# Nanobody designs against a Parcubacteria ribosomal subunit interface protein

The target was a ribosomal subunit interface protein from the Parcubacteria group, possibly a single domain of it.

Target sequence: MKIDIFAKNLELTNPIGVFIDNKIGGLAKLFRSDEIIKVKVEIARTTKHHRNGDVYHAEGNLNIDGKLVRAEADDSDIRIAITKVKDALQVEIKKFKEKKKDRARQSKE

Starting nanobody (VHH), numbered sequentially along the chain: QVQLQESGGGLVQAGGSLRLSCAVSGIIVSIADMYWYRQAPGKQRELVAIIDSDGITSYADSAKGRFTISRDNTKNTVYLQMDNLKPEDTAVYYCNAEILFDQYWGQGTQVTVSS

All structures and binding changes below were predicted by a computational model rather than measured.

## 1. E98D and F101N

Both substitutions were in CDR3, where E98 formed a salt bridge with target K23 and F101 lay against target G25, G26 and K29. Under this pair, predicted affinity moved downward. The model could not place the variant reliably. The shorter aspartate may have met K23 less well, though the two effects could not be separated.

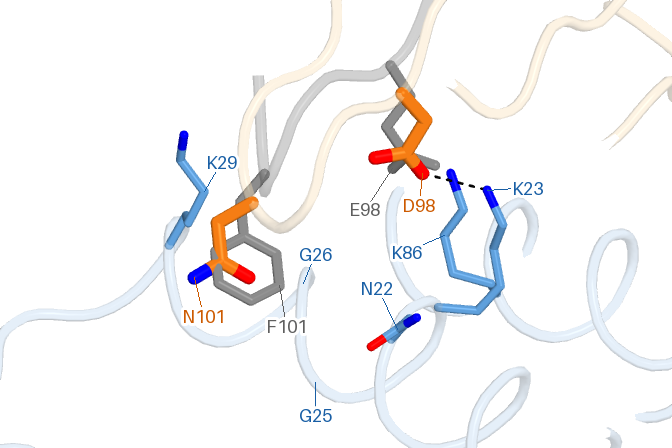
F101N and E98D near target K23, G26 and K29, with old side chains in gray, new ones in orange and target residues in blue. In every panel, a dashed line is a polar contact in that particular model; the text goes by what most predictions agree on, which may be fewer bonds.

## 2. S58R and E98L

S58 in CDR2 rested on target I80, and E98 paired with target K23. Incorporating S58R and E98L reduced predicted affinity. No dependable binding geometry emerged. Leucine cannot form a salt bridge, and arginine may have been too bulky beside I80.

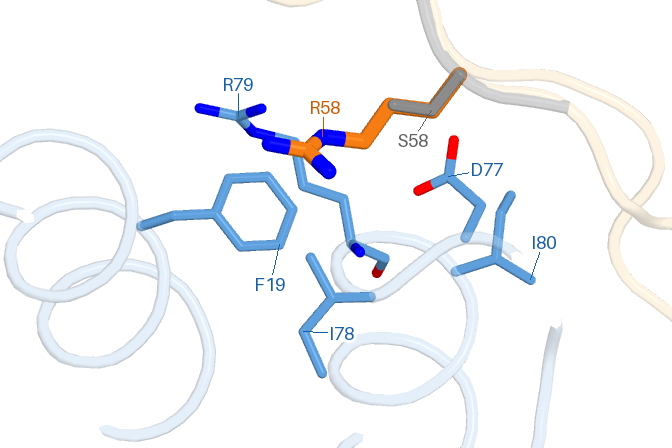
S58R, overlaid on the parent's pose, near target D77, R79 and I80.

## 3. Y59T, F101Y and D102G

Y59 in CDR2 grazed target D75, D77 and I80. In CDR3, F101 lay against target G25, G26 and K29, and D102 formed a salt bridge with K29. Under these substitutions, predicted binding was better, and this design became the parent.

T59 remained peripheral, Y101 had no consistent contact and G102 only brushed K29. However, framework A60 now met target I80, and the backbone of framework D61 hydrogen-bonded to target D75. Closer framework seating may have outweighed the lost CDR3 contacts.

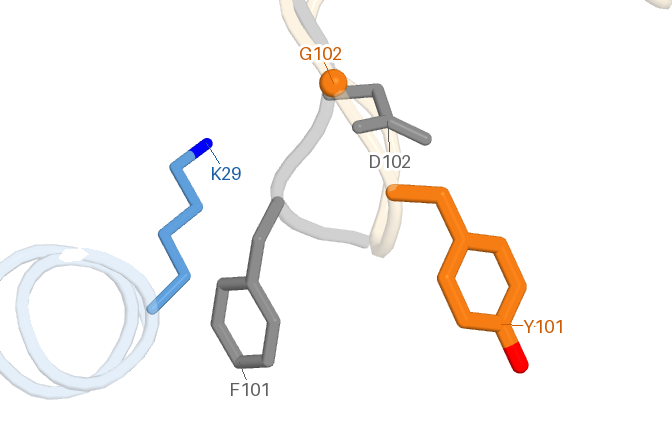
F101Y and D102G near target K29, with the old binder overlaid on the new pose.

## 4. Y35R, I50V and I56V

Y35 in CDR1 hydrogen-bonded to target K23. In CDR2, I50 packed against target I80, and I56 grazed target R79. The variant, set against the parent, was predicted to be a much weaker binder. Its placement was uncertain. Arginine would put a positive charge beside K23, and the valines offered less nonpolar surface.

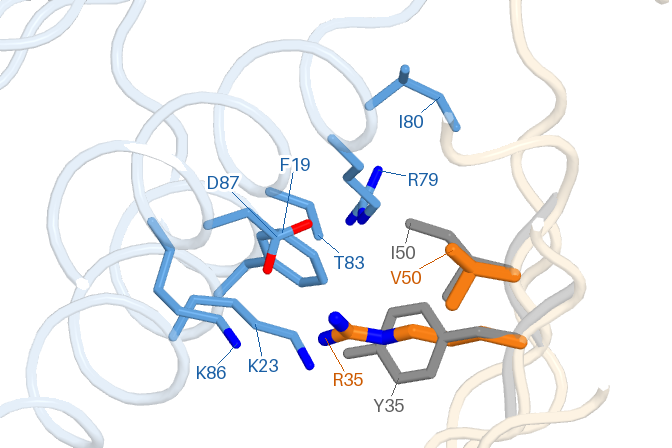
I50V and Y35R, overlaid on the parent's pose, near target K23, R79 and I80.

## 5. D33G and S58N

D33 in CDR1 formed a salt bridge with target K23, while S58 hydrogen-bonded to target D77 and touched I80. The predicted effect of D33G and S58N was to weaken binding greatly. No reliable complex was obtained. Glycine removed a charge partner for K23, and asparagine may have fitted the serine's space poorly.

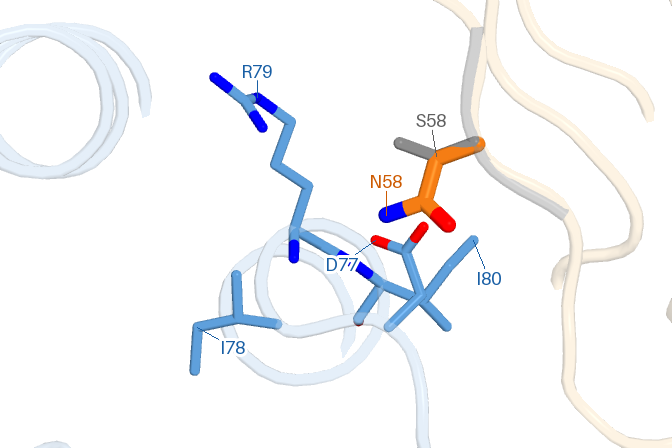
S58N, overlaid on the parent's pose, near target D77 and I80.

## 6. T59I and L100R

T59 lightly touched target D75, D77 and I80, and L100 in CDR3 had no consistent contact. Under T59I and L100R, predicted affinity moved upward, and both were carried forward. Neither position changed its contacts, although binder Y35 gained packing against target T83. The contacts offered little explanation for the gain.

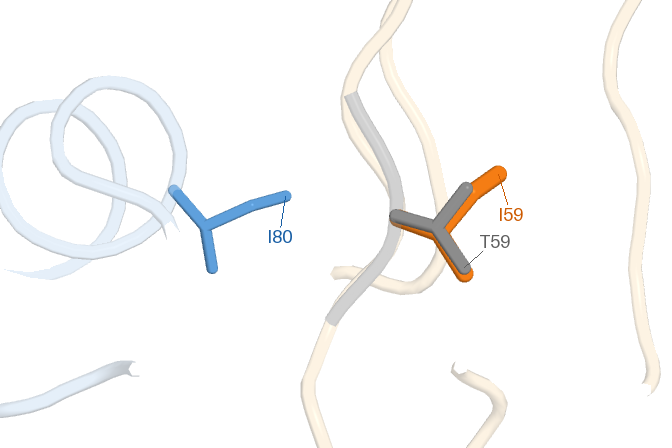
T59I beside target I80.

## 7. I56A, I59Y and E98D

I56 packed against target R79, I59 skimmed target D75, D77 and I80, and E98 paired with target K23. Incorporating the three substitutions sharply reduced predicted affinity.

A56 scarcely reached R79, Y59 stayed peripheral and D98 kept the salt bridge. Binder D33 and I50 gained contact with target F19, and binder D52 paired with R79. Meanwhile, D33 lost its bridge to K23, and the A60 contact and D61 backbone bond from design 3 disappeared. The binder seemed to have shifted into a less favorable seating.

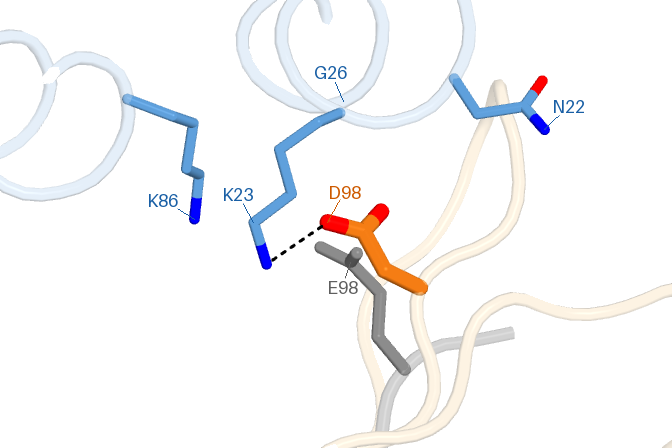
E98D near target N22, K23, G26 and K86.

## 8. D52L and Y101N

D52 in CDR2 only grazed target R79, as Y101 did target K29. Under D52L and Y101N, predicted binding was better, and this design became the parent.

L52 packed against target F19, while N101 made no consistent contact. A nonpolar side chain against the aromatic ring plausibly outweighed two losses: binder D33's bridge to K23 and binder Y35's contact with T83. Asparagine at 101, also present in design 1, was tolerated here.

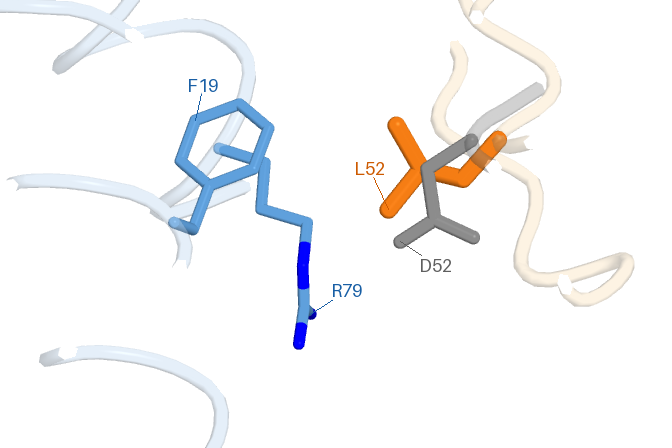
D52L near target F19 and R79.

## 9. S58M and E98D

S58 hydrogen-bonded to target D77 and touched I80, and E98 paired with target K23. Set against the parent, the variant was predicted to bind far more weakly.

D98 kept the bridge, and binder Y35 regained T83. M58 lay across target D77, R79 and I80 without the hydrogen bond, and binder I50 and I56 both lost their packing on R79. Methionine may have crowded out these neighbors.

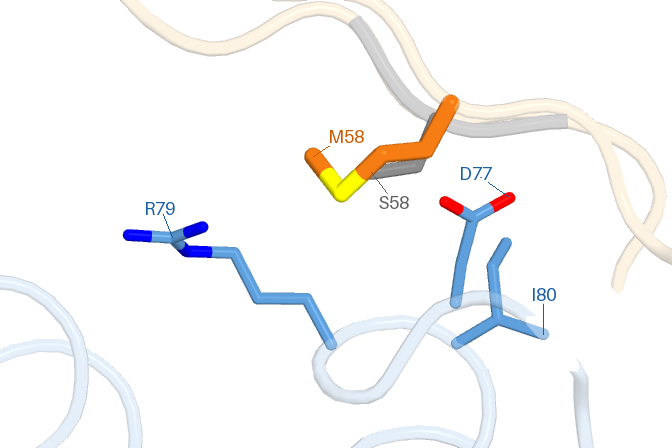
S58M against target D77, R79 and I80.

## 10. S58M, E98D and I99K

This design combined the same substitutions at the target's D77 and K23 sites with I99K, at a CDR3 position lacking consistent contact. Their predicted effect was to weaken binding greatly.

D98 bridged both target K23 and K86, and K99 brushed target K29. M58 again lacked the D77 hydrogen bond, and I50 and I56 again lost R79. The extra salt bridge apparently did not compensate.

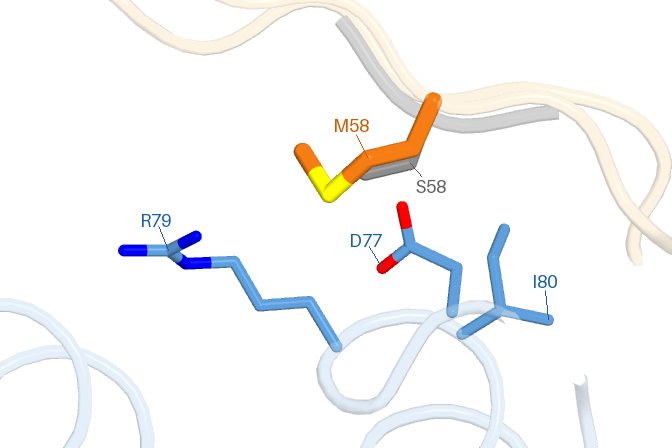
S58M beside target D77, R79 and I80.

## 11. L52D and Q103N

L52 packed against target F19, and Q103 in CDR3 grazed target K29 and K86. Under L52D and Q103N, predicted affinity moved downward. Neither new residue held a contact, although binder D33 recovered its bridge to K23. Together with design 8, this suggested that covering F19 was worth more than that bridge.

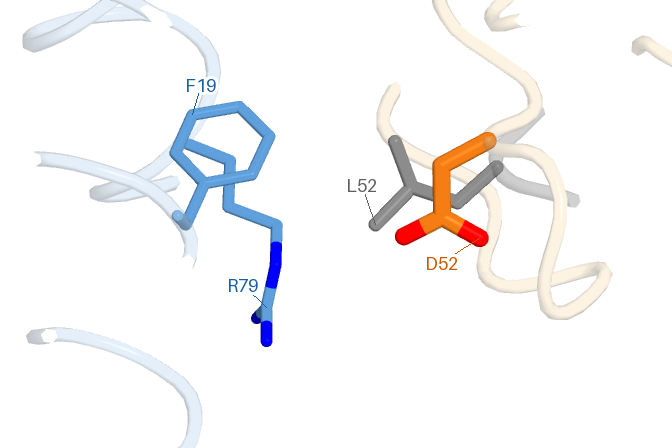
L52D near target F19 and R79.

## 12. G55E, S58M and Q103D

G55 in CDR2 had no consistent contact, S58 met target D77 and I80, and Q103 skimmed target K29 and K86. Incorporating these substitutions greatly reduced predicted affinity.

E55 stayed clear of the target, and D103 formed a salt bridge with K29. As in designs 9 and 10, M58 gave up the D77 hydrogen bond while I50 and I56 lost R79. This recurrence made methionine the likeliest cause.

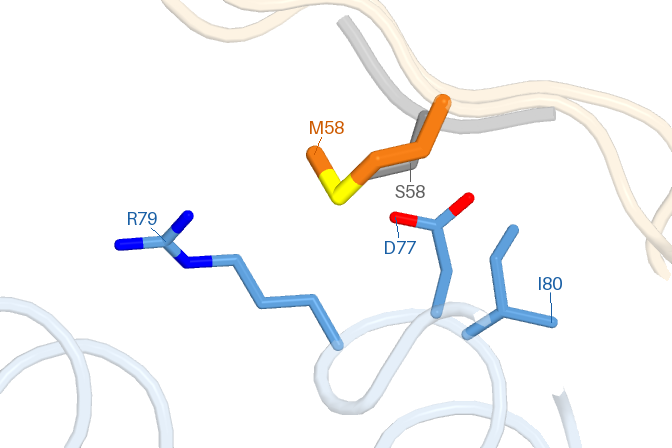
S58M next to target D77, R79 and I80.

## 13. L52D and I59Y

L52 covered target F19, and I59 lightly touched target D75, D77 and I80. Under L52D and I59Y, predicted binding was far worse. The model found no convincing arrangement. Losing the F19 contact probably contributed, and the larger drop than in design 11 hinted that tyrosine at 59 added a cost.

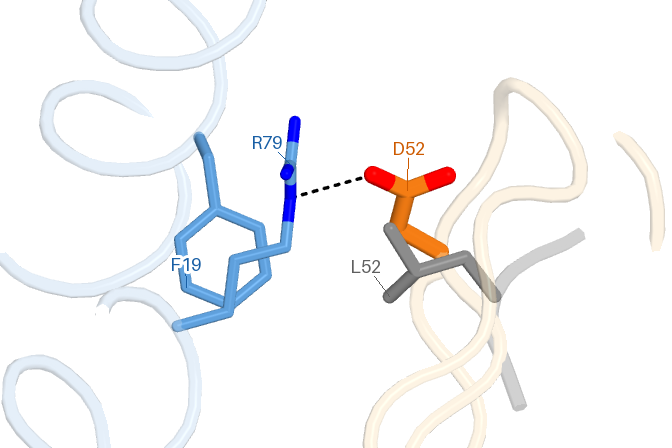
L52D beside target F19 and R79.

## 14. Y35W and Q103N

Y35 both hydrogen-bonded to and packed against target K23, while Q103 grazed target K29 and K86. The variant was predicted to be a much weaker binder than the parent. It could not be positioned with confidence. Tryptophan lacks tyrosine's hydroxyl, and its larger ring may not have fitted beside K23.

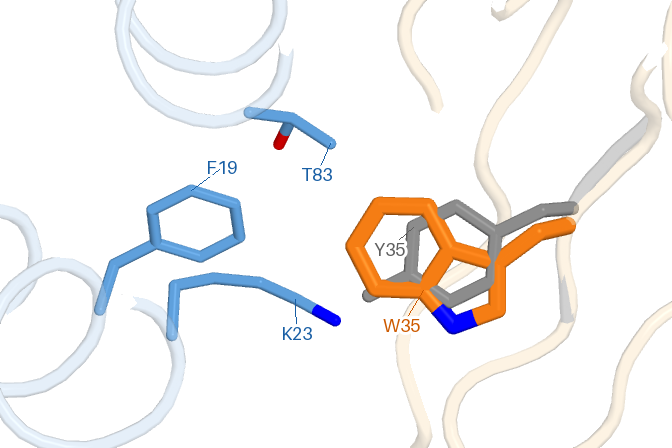
Y35W near target F19, K23 and T83.

## 15. S58D, E98Y and Q103D

S58 hydrogen-bonded to target D77, E98 paired with target K23, and Q103 lay at the edge near target K29 and K86. The predicted effect of the three substitutions was to weaken binding severely. The binding geometry was unresolved. Aspartate at 58 could have repelled D77, and tyrosine at 98 removed the charge facing K23.

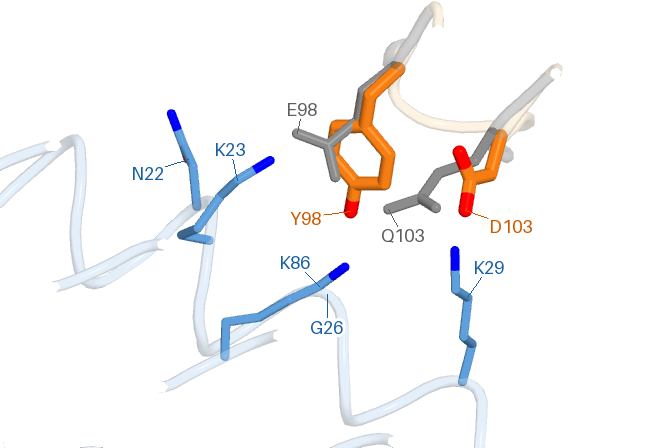
E98Y and Q103D, overlaid on the parent's pose, near target K23, K29 and K86.

## 16. Y35F and I59D

Y35 lay against target K23 and hydrogen-bonded to it, and I59 brushed target D75, D77 and I80. Under Y35F and I59D, predicted affinity moved steeply downward.

F35 kept the packing but lost the hydrogen bond, and D59 grazed D75 and I80. Binder S58 gained packing on D77, while framework K64 lost its hydrogen bond to target S76. Either the missing hydroxyl or the added negative charge near D75 could have been responsible.

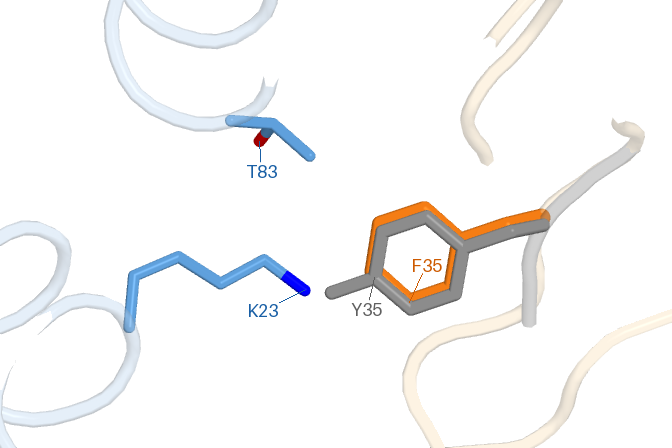
Y35F near target K23 and T83.

## 17. I31E and Q103D

I31 in CDR1 had no consistent contact, and Q103 grazed target K29 and K86. Incorporating I31E and Q103D boosted predicted affinity, and both were kept. E31 made no lasting contact, and D103 only brushed K29, so direct contacts did not explain the gain. Added negative charge may have complemented this lysine-rich face at longer range.

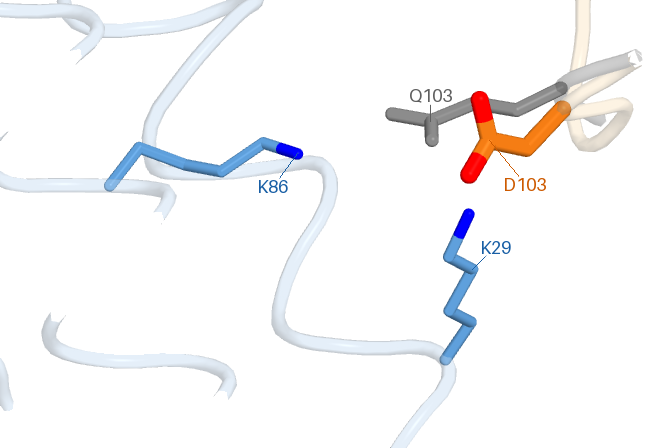
Q103D near target K29 and K86.

## What the predictions favored

Design 17 was the best overall, with a confidently modelled interface and far better predicted binding than the start. It carried I31E, D52L, Y59I, L100R, F101N, D102G and Q103D.

Final sequence: QVQLQESGGGLVQAGGSLRLSCAVSGIIVSEADMYWYRQAPGKQRELVAIILSDGITSIADSAKGRFTISRDNTKNTVYLQMDNLKPEDTAVYYCNAEIRNGDYWGQGTQVTVSS

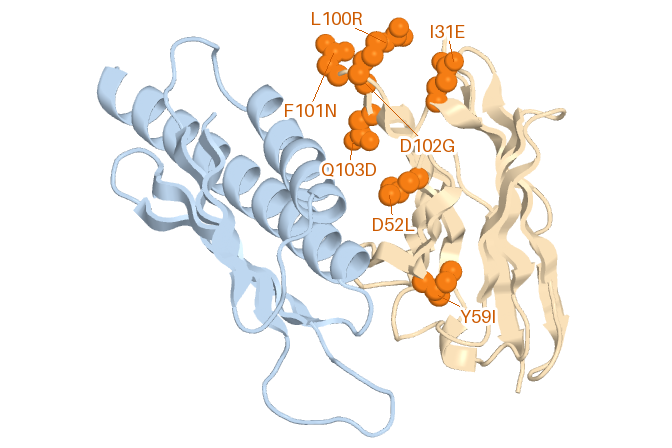
The final complex, with the target in pale blue, the binder in pale orange and side chains that differ from the start as orange spheres.

The predictions favored nonpolar side chains over the target's helical surface: binder L52 on F19, with L47, I50, I56 and A60 covering R79, I80 and T83 between them. Target K23 was best served by a hydrogen-bonding tyrosine at binder position 35 and a glutamate at 98. Binder Y37 hydrogen-bonded to target D87, and D61 and K64 held the D75–S76 strand and loop, though none of these three was varied. Position 58 suited a small serine that could hydrogen-bond to target D77.

Because substitutions came in groups, individual effects remained inferences. Still, every design that replaced Y35, S58 or E98, or put aspartate back at 52, was predicted to bind more weakly. The predictions favored leaving that core intact, avoiding bulk at 58 and making changes at peripheral positions such as 31 and 100–103, where new salt bridges alone did not ensure a gain.